Engineer: The target is a Rieske (2Fe-2S) protein from Pseudomonas: MNTAREVATDAPYIDVMAAADLPPGTQCVHVIGTRRVLLCHPQGQGIFAVSDMCPHARQPLSGGTMNGSSITCLKHGARFDLGNGQPLNGVCKKALQTFEIRIRDERIEVFLPVAP
The starting binder is an antibody Fv: VH: EVQLQESGPSLVKPSQTLSLTCSVTGDSVSNNDWSWIRKFPGNKLEYMGYINDDGFLDYHPSLKSRISITRDTSKNQYYLQLNSVTTEDTATYYCASTLEGVWGAGTTVTVSS VL: DIVLTQSPATLSVTPGDSVSLSCRASQSVLTYLHWYQQKSHESPRLLIKYASERASGIPSRFSGSGSGTDFTLSINSVETEDFGMYFCQQSLKSPDTFGGGTKLEIK

Structure prediction before any mutation:
Amino acid sequence: MNTAREVATDAPYIDVMAAADLPPGTQCVHVIGTRRVLLCHPQGQGIFAVSDMCPHARQPLSGGTMNGSSITCLKHGARFDLGNGQPLNGVCKKALQTFEIRIRDERIEVFLPVAP
Amino acid sequence: EVQLQESGPSLVKPSQTLSLTCSVTGDSVSNNDWSWIRKFPGNKLEYMGYINDDGFLDYHPSLKSRISITRDTSKNQYYLQLNSVTTEDTATYYCASTLEGVWGAGTTVTVSS
Amino acid sequence: DIVLTQSPATLSVTPGDSVSLSCRASQSVLTYLHWYQQKSHESPRLLIKYASERASGIPSRFSGSGSGTDFTLSINSVETEDFGMYFCQQSLKSPDTFGGGTKLEIK
Repeated sequence: MNTAREVATDAPYIDVMAAADLPPGTQCVHVIGTRRVLLCHPQGQGIFAVSDMCPHARQPLSGGTMNGSSITCLKHGARFDLGNGQPLNGVCKKALQTFEIRIRDERIEVFLPVAP
Repeated sequence: EVQLQESGPSLVKPSQTLSLTCSVTGDSVSNNDWSWIRKFPGNKLEYMGYINDDGFLDYHPSLKSRISITRDTSKNQYYLQLNSVTTEDTATYYCASTLEGVWGAGTTVTVSS
Repeated sequence: DIVLTQSPATLSVTPGDSVSLSCRASQSVLTYLHWYQQKSHESPRLLIKYASERASGIPSRFSGSGSGTDFTLSINSVETEDFGMYFCQQSLKSPDTFGGGTKLEIK
């Protein structure tokens, strides 16, 4: 049976979008339940999922500049690693929340534990 | 629910320091970003600056030499100081939560001899 | 500083009319554009955040659209409580800035 993506949306993995619809160099915001999740596909890198909330500026991170595996918030220039959320410059002390992803049947799925 | 209330003098003489207090309820002053905005006669709004939860300060460049925003977590308050005021600083002053867009009722300050 | 130009300065309408208020930014603010309503003797009230997201408790007759430099606040079937001042604000680049406002008044 190869409809595993539909049946294998294992709680808590959520099917979000086709991977082909997020080409390199692009980002896309998804609202899943009450969470805003930012998918990022920087040039030359894999796909990442992070919170769409800059922990420094407290506003959406979407539209931020991607460079390698990093994203920079446009407001004050806080820069974060997309893979582990760690701040990469001295602007912000707080880490960006990240989420695990997997690609199954050319779909991006995001791990979102405990969705009320 | 976040609520904010401004307090301070309604009249300040030129060259003095304007000092205002914002009292915050429904949230800790250390858990959010807090701003000061003023509305001039003629309905022009100016975003004066804010303090974030880590203490980072972002001031309007035209005010940077004379503005100070501080907070006191034990009183759950944050403050505006504006030094060397002139009659051009006459305005209604608001405190606000930056992200929620919740504003206090405002306090009108007149700068006059 | 990013300048926000609101037009028209005043809009006179009859309750039940549908209206659009314009805000133009001097450079792109992406979707970091917010709309406030302020009635006489009241504090500003957030209506729309991030160009198109209604704030909590805001009636569905209010909607926002736009990105980049051109933004619109739409009010379908204006009600008597909707008369007052409307301001746009950008939060993309410091310092945050406001438009000059549009007064919505009864005809």
How does it sit?

Analyst: Every structure and outcome here is a computed prediction, with no laboratory measurement behind it. H: and L: mark the binder's heavy and light chains, numbered sequentially rather than by an antibody scheme; unprefixed residues are the target's.

Heavy-chain aspartates pair with R58 and K94, while H:F56 lies against H56 and H76. The light chain covers P60 and L74 and forms salt bridges to R36 and K75. Each trial edits the parent, meaning the best design so far.

Engineer: The first trial makes H:N31→S, H:D54→E, H:L99→V and L:L92→I. H:N31 grazes R58, H:D54 pairs with K94, H:L99 packs on R58 and L:L92 on L74. Would the edited binder hold on more firmly?

Analyst: Yes, more firmly in the prediction, and it becomes the parent. H:S31 makes a backbone hydrogen bond to R58. H:E54 keeps the salt bridge, packs along K93 and K94, and hydrogen-bonds to the K93 backbone. Both hydrophobic replacements keep their partners. Glutamate's extra reach plausibly helps, though the four edits share the credit.

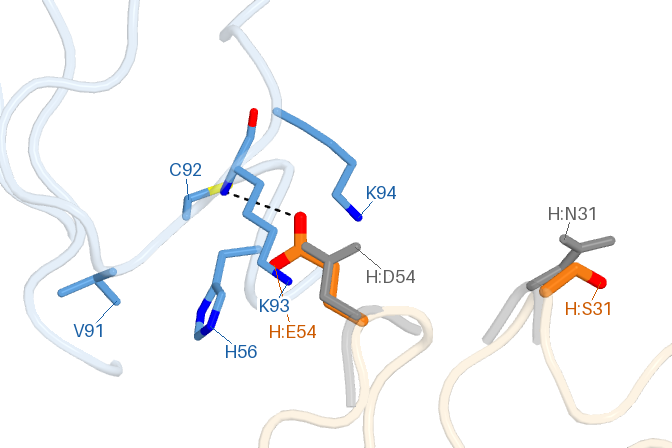
H:D54→E and H:N31→S are shown with target H56 and V91 through K94, with old side chains gray, new ones orange and target residues blue. Dashes in these pictures mark polar contacts in a single prediction; some don't hold up in repeat predictions, and the text doesn't count them.

Engineer: Next come H:Y50→N and H:F56→S. Both rings touch H76, and H:F56 also meets H56. How does affinity change?

Analyst: It probably falls, and no reliable pose emerges. Small polar side chains likely cannot replace the broad surfaces that rings offer the histidines.

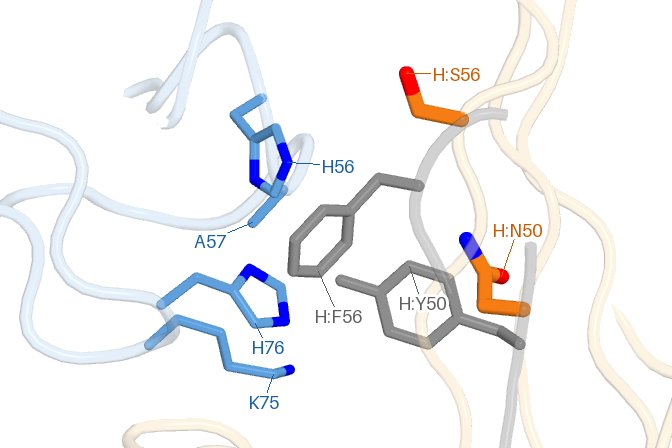
H:F56→S and H:Y50→N appear with target H56, A57, K75 and H76.

Engineer: Take H:F56→Y, L:Y32→V and L:K93→W. H:F56 covers the two histidines, L:Y32 rests on P60 while hydrogen-bonding to R36, D52 and S62, and L:K93 brushes K75. Does binding improve?

Analyst: Yes, predicted binding goes up, and all three carry forward. H:Y56 retains both histidines, L:V32 keeps only P60, and L:W93 packs against L74. Replacing a positive charge near K75 with a hydrophobic ring may outweigh the lost hydrogen bonds.

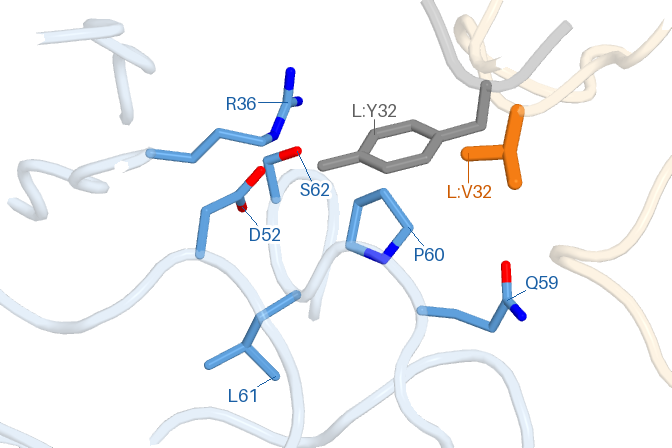
L:Y32→V is drawn with target R36, D52 and Q59 through S62.

Engineer: Now H:E54→K, L:S94→D and L:D96→P. H:E54 grips K93 and K94, L:S94 touches K75, and L:D96 forms a salt bridge with K75. Is affinity gained or lost?

Analyst: Much of the predicted affinity is lost, and the pose is uncertain. Two salt-bridging acids disappear, and the new lysine probably repels the target's lysines. Proline may also distort CDR-L3.

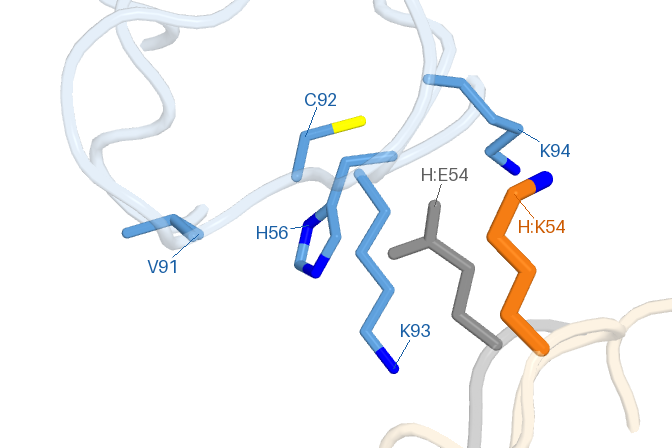
H:E54→K is overlaid on the parent's pose near target H56, K93 and K94.

Engineer: Consider H:D53→V, L:Y50→V and L:E53→G. H:D53 pairs with R58 and K94, L:Y50 lies on P60, and L:E53 pairs with R36. Would the grip be firmer?

Analyst: No, the modelled grip is far weaker, with no dependable placement. Valine and glycine cannot form salt bridges, so removing both acids is a likely cause, along with losing the ring over P60.

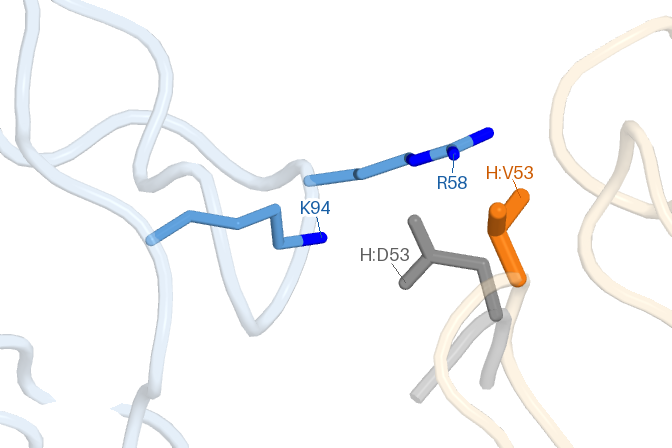
H:D53→V is superimposed on the parent's pose beside target R58 and K94.

Engineer: What do H:E54→D, L:S91→L and L:I92→L do to affinity? H:E54 holds K93 and K94, L:S91 hydrogen-bonds to Q59 and, through backbone, to K75, and L:I92 touches L74.

Analyst: They probably lower it sharply. H:D54 keeps only the K94 salt bridge, L:L91 keeps the K75 bond but loses Q59, and L:L92 still meets L74. Both the shorter acid and leucine's lack of a polar side chain could contribute.

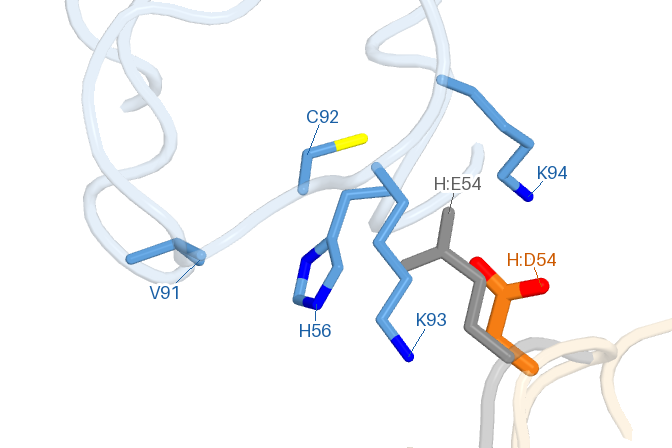
H:E54→D is shown with target H56 and V91 through K94.

Engineer: Do L:L30→G and L:S91→Q make it bind better? L:L30 skims S62, G63 and L74, while L:S91 bonds to Q59 and K75.

Analyst: Yes, computed binding improves, making this the parent. L:G30 has no lasting contact, and L:Q91 keeps both bonds. Elsewhere, H:E100 gains a salt bridge to R58 and L:Y50 a hydrogen bond to Q59, while H:D33 loses its packing on R58 and H:D53 its bridge there. The benefit may come from this resettling, but neither edit is isolated.

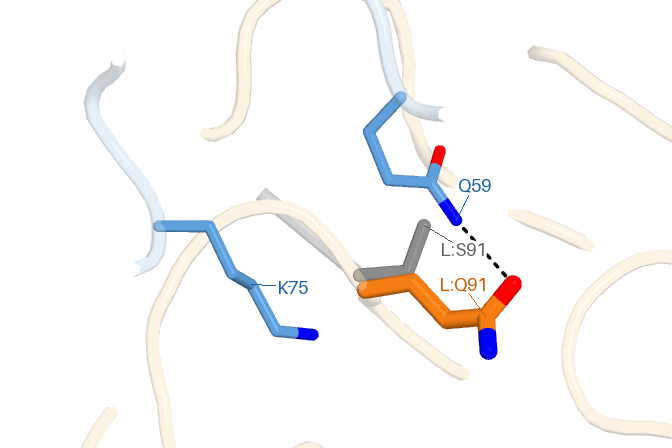
L:S91→Q appears with target Q59 and K75.

Engineer: Next are H:E54→L, H:D58→H and L:Q91→T. H:E54 engages K93 and K94, H:D58 packs against and hydrogen-bonds to H76, and L:Q91 bonds to Q59 and K75. Does the variant gain or lose affinity?

Analyst: It loses predicted affinity and sits differently. H:L54 touches A95, H:H58 finds no stable partner, and L:T91 packs on G90 with backbone bonds to G90 and V91. These contacts apparently do not make up for the original polar network.

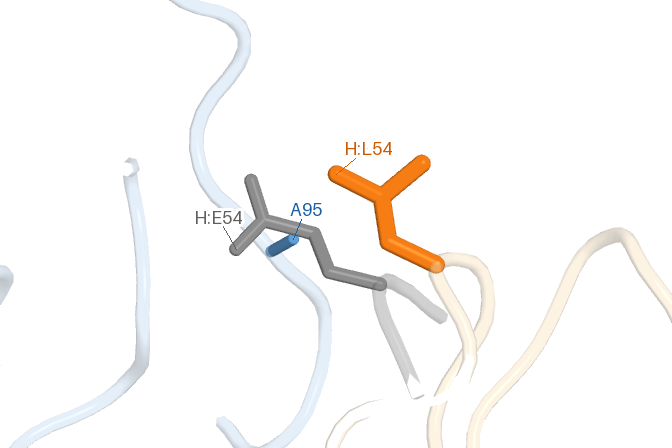
H:E54→L is drawn by target A95, with the old binder overlaid on the new pose.

Engineer: Suppose we take H:N52→V, H:Y56→F, H:D58→E and L:Y50→I. H:N52 hydrogen-bonds to H56, including its backbone, H:Y56 covers both histidines, H:D58 bonds to H76, and L:Y50 meets Q59 and P60. Would it hold more firmly?

Analyst: No, much less firmly by prediction, and its position is unresolved. Valine and isoleucine lack hydrogen-bonding side chains, which may explain the drop. Phenylalanine covered both histidines in earlier parents, so it is a weaker suspect.

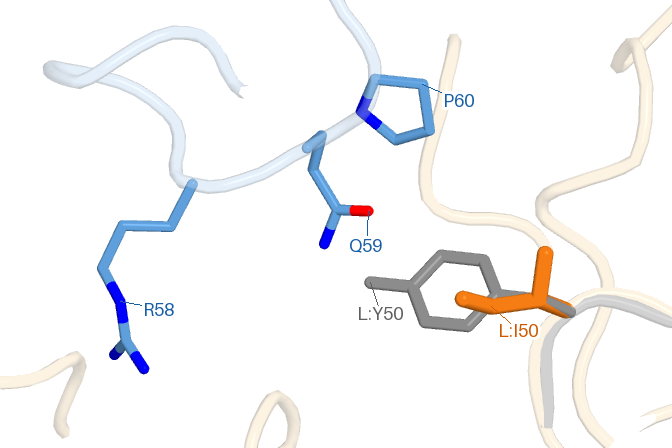
L:Y50→I is placed on the parent's pose beside target R58, Q59 and P60.

Engineer: How do H:V99→F, L:I92→V and L:S94→A affect affinity? H:V99 packs on R58, L:I92 on L74, and L:S94 only lightly touches K75 and H76.

Analyst: They probably reduce it greatly, and no trustworthy pose results. Phenylalanine might crowd R58 where leucine and valine both fit, while the shorter L:V92 might cover less of L74.

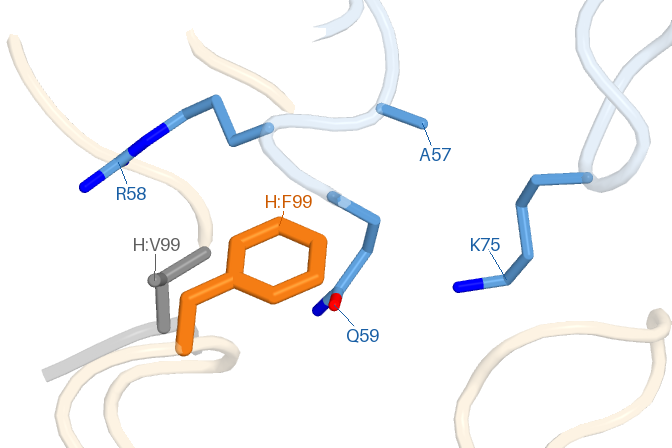
H:V99→F is shown with target A57, R58, Q59 and K75.

Engineer: Now H:D53→W, H:Y56→K, H:E100→Q and L:W93→D. The two acids pair with K94 and R58 respectively, H:Y56 covers the histidines, and L:W93 lies on L74. Is binding better?

Analyst: No, it is predicted to be far worse, without a settled pose. Two salt-bridging acids and two packing rings go at once, so the loss could arise at any of those sites.

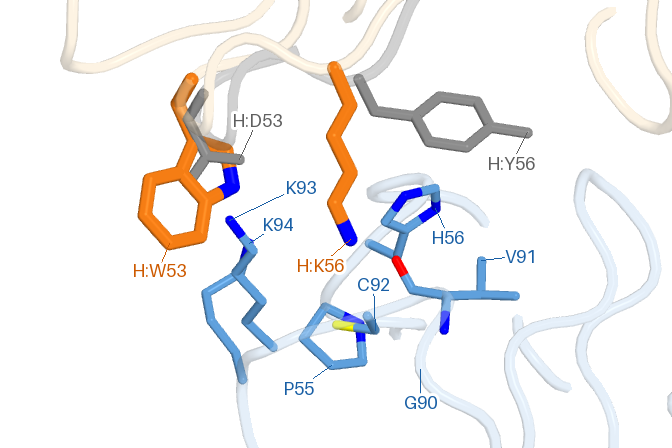
H:D53→W and H:Y56→K are overlaid on the parent's pose near target H56, K93 and K94.

Engineer: Take H:N32→E and L:I92→E. H:N32 hydrogen-bonds to R58, and L:I92 touches L74. Is that a gain or a loss?

Analyst: A large loss in expected affinity, with the binding geometry unclear. Acids might seem suited to this basic surface, but a charge against hydrophobic L74 probably gives up water without finding a partner. The effect of H:E32 cannot be separated out.

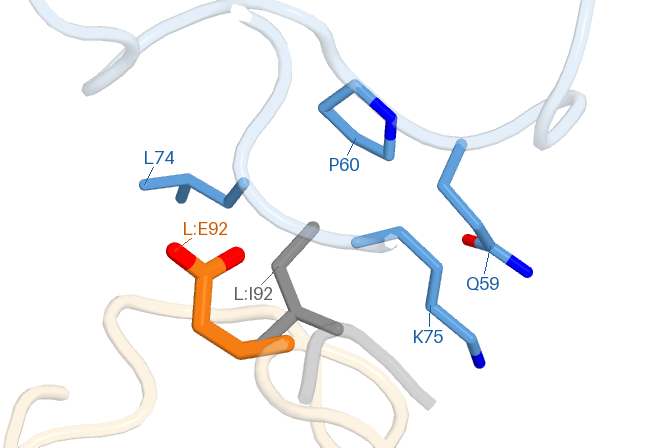
L:I92→E is superimposed on the parent's pose with target Q59, P60, L74 and K75.

Engineer: H:D33 now just brushes H56, A57 and R58, while H:D58 bonds to H76. With H:D33→W and H:D58→Q, would the hold be firmer?

Analyst: No, the computed hold is far weaker, and the binder cannot be placed confidently. A light contact need not mean room for tryptophan, and glutamine may not reproduce aspartate's short, charged link to H76.

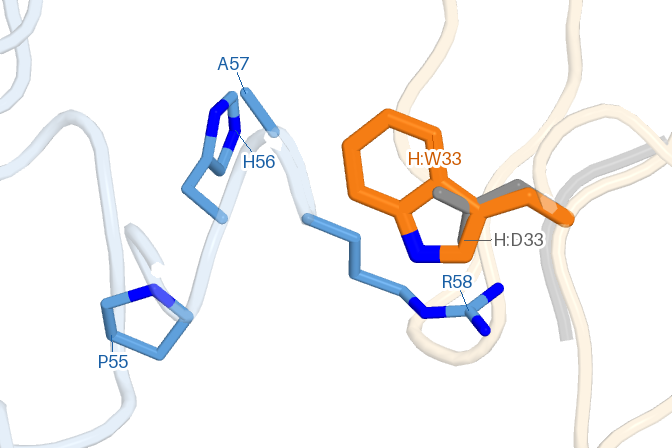
H:D33→W is set on the parent's pose near target P55 through R58.

Engineer: Next, H:D53→Q, L:Q91→Y and L:W93→F. H:D53 pairs with K94, L:Q91 bonds to Q59 and K75, and L:W93 packs on L74. What happens to affinity?

Analyst: It probably drops steeply, and no convincing pose appears. Neutral glutamine forfeits the salt bridge, tyrosine may be too bulky beside Q59, and phenylalanine offers L74 a smaller ring.

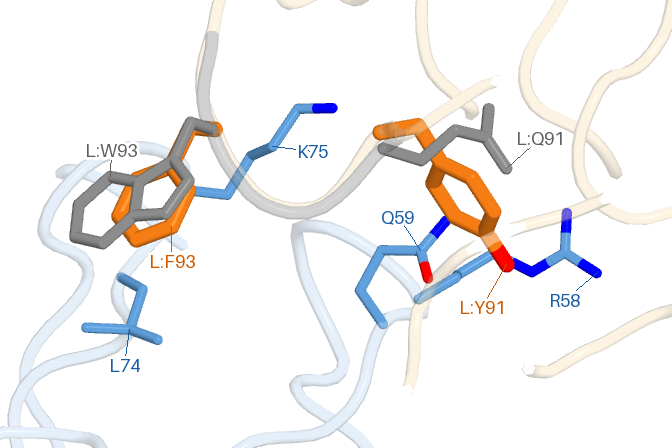
L:Q91→Y and L:W93→F are overlaid on the parent's pose with target R58, Q59, L74 and K75.

Engineer: Do H:T98→D and L:Q91→S improve binding? H:T98 has no consistent target contact, and L:Q91 holds Q59 and K75.

Analyst: No, modelled binding is much worse. H:D98 also lacks a partner, and L:S91 keeps both bonds. H:D33 and H:D53 regain their R58 contacts, and L:E53 pairs with R36, but the H:E100 bridge to R58 and the hydrogen bonds from H:N52 to H56 and L:Y50 to Q59 are lost. This partly reverses the earlier resettling, though the contacts do not explain so large a drop.

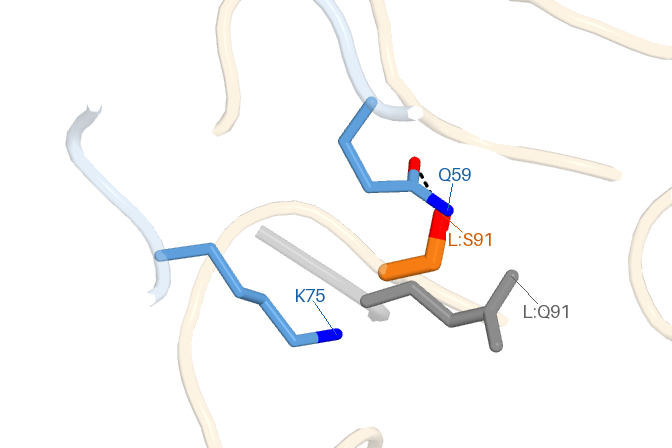
L:Q91→S is drawn with target Q59 and K75.

Engineer: Consider H:Y50→L, H:E54→R, H:Y56→W and H:D58→P. H:E54 grips K93 and K94, the other three contact H76, and H:Y56 also meets H56. Does affinity rise or fall?

Analyst: Predicted affinity falls heavily, leaving the pose in doubt. Arginine likely repels the lysines, and the other edits reshape the surface facing H76, with proline perhaps straining the backbone.

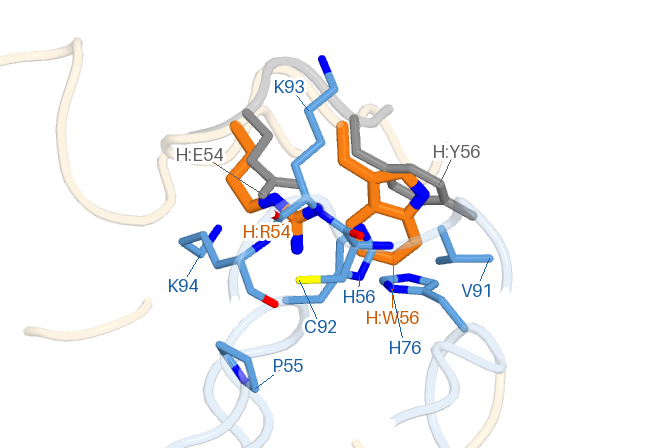
H:E54→R and H:Y56→W are placed on the parent's pose near target H56, H76, K93 and K94.

Engineer: L:V32 rests on P60 and L:I92 on L74. Would L:V32→M and L:I92→M hold the target more firmly?

Analyst: No, far less firmly in the model, which finds no reliable arrangement. Hydrophobicity alone seems insufficient. Methionine's flexibility may be costly compared with the more constrained side chains these positions have carried, but the cause is unclear.

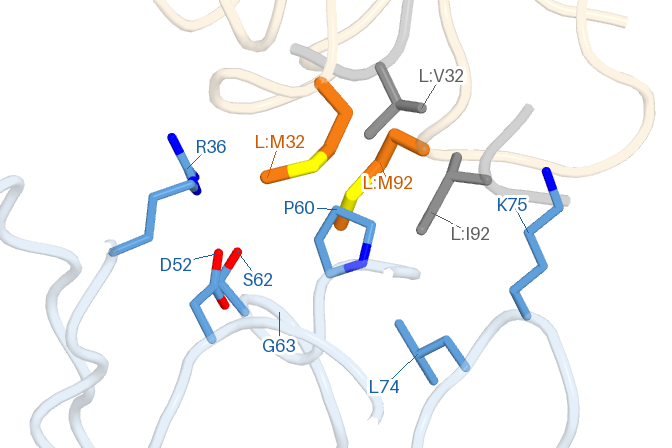
L:I92→M and L:V32→M appear with target residues including P60, L74 and K75.

Engineer: How do L:I92→Y and L:W93→S change affinity? Both current residues pack against L74.

Analyst: They probably lower it greatly, and the placement is uncertain. Tyrosine may not fit isoleucine's space, while serine removes the broad ring next door.

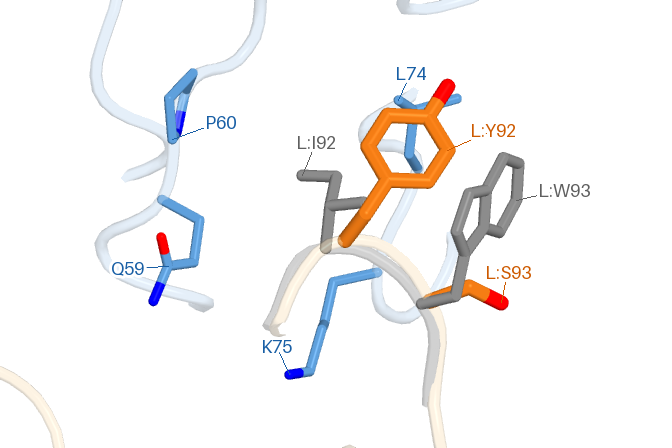
L:I92→Y and L:W93→S are overlaid on the parent's pose with target Q59, P60, L74 and K75.

Engineer: Which design is best overall, and what does this target want?

Analyst: The best is the parent established by L:L30→G and L:S91→Q: VH: EVQLQESGPSLVKPSQTLSLTCSVTGDSVSSNDWSWIRKFPGNKLEYMGYINDEGYLDYHPSLKSRISITRDTSKNQYYLQLNSVTTEDTATYYCASTVEGVWGAGTTVTVSS VL: DIVLTQSPATLSVTPGDSVSLSCRASQSVGTVLHWYQQKSHESPRLLIKYASERASGIPSRFSGSGSGTDFTLSINSVETEDFGMYFCQQQIWSPDTFGGGTKLEIK

It also carries H:N31→S, H:D54→E, H:F56→Y, H:L99→V, L:Y32→V, L:L92→I and L:K93→W. Its predicted binding is far better than the starting design's, with moderate confidence in the interface.

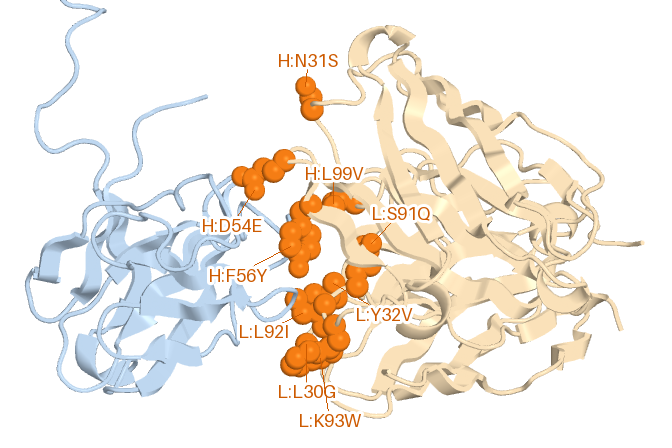
The whole final complex shows the target in pale blue, the binder in pale orange and side chains changed from the start as orange spheres.

Analyst: The predictions favor acids facing the target's basic loop residues: H:D53 and the longer H:E54 at K94, H:E100 at R58, and L:D96 at K75. Around the histidines H56 and H76, they favor the rings of H:Y50 and H:Y56, with hydrogen bonds from H:N52 and H:D58. Q59 suits the polar groups of L:Q91 and L:Y50, and R58 takes a hydrogen bond from H:N32. Hydrophobic packing comes from L:I92 and L:W93 on L74, L:V32 and L:Y50 on P60, and a compact H:V99 on R58.

Since edits always come in groups, individual preferences remain inferences. The predictions argue against positive charge at H:54, removing the paired acids, stripping the rings from the histidines, placing charge against L74, and adding bulk at H:33, H:99 or L:91.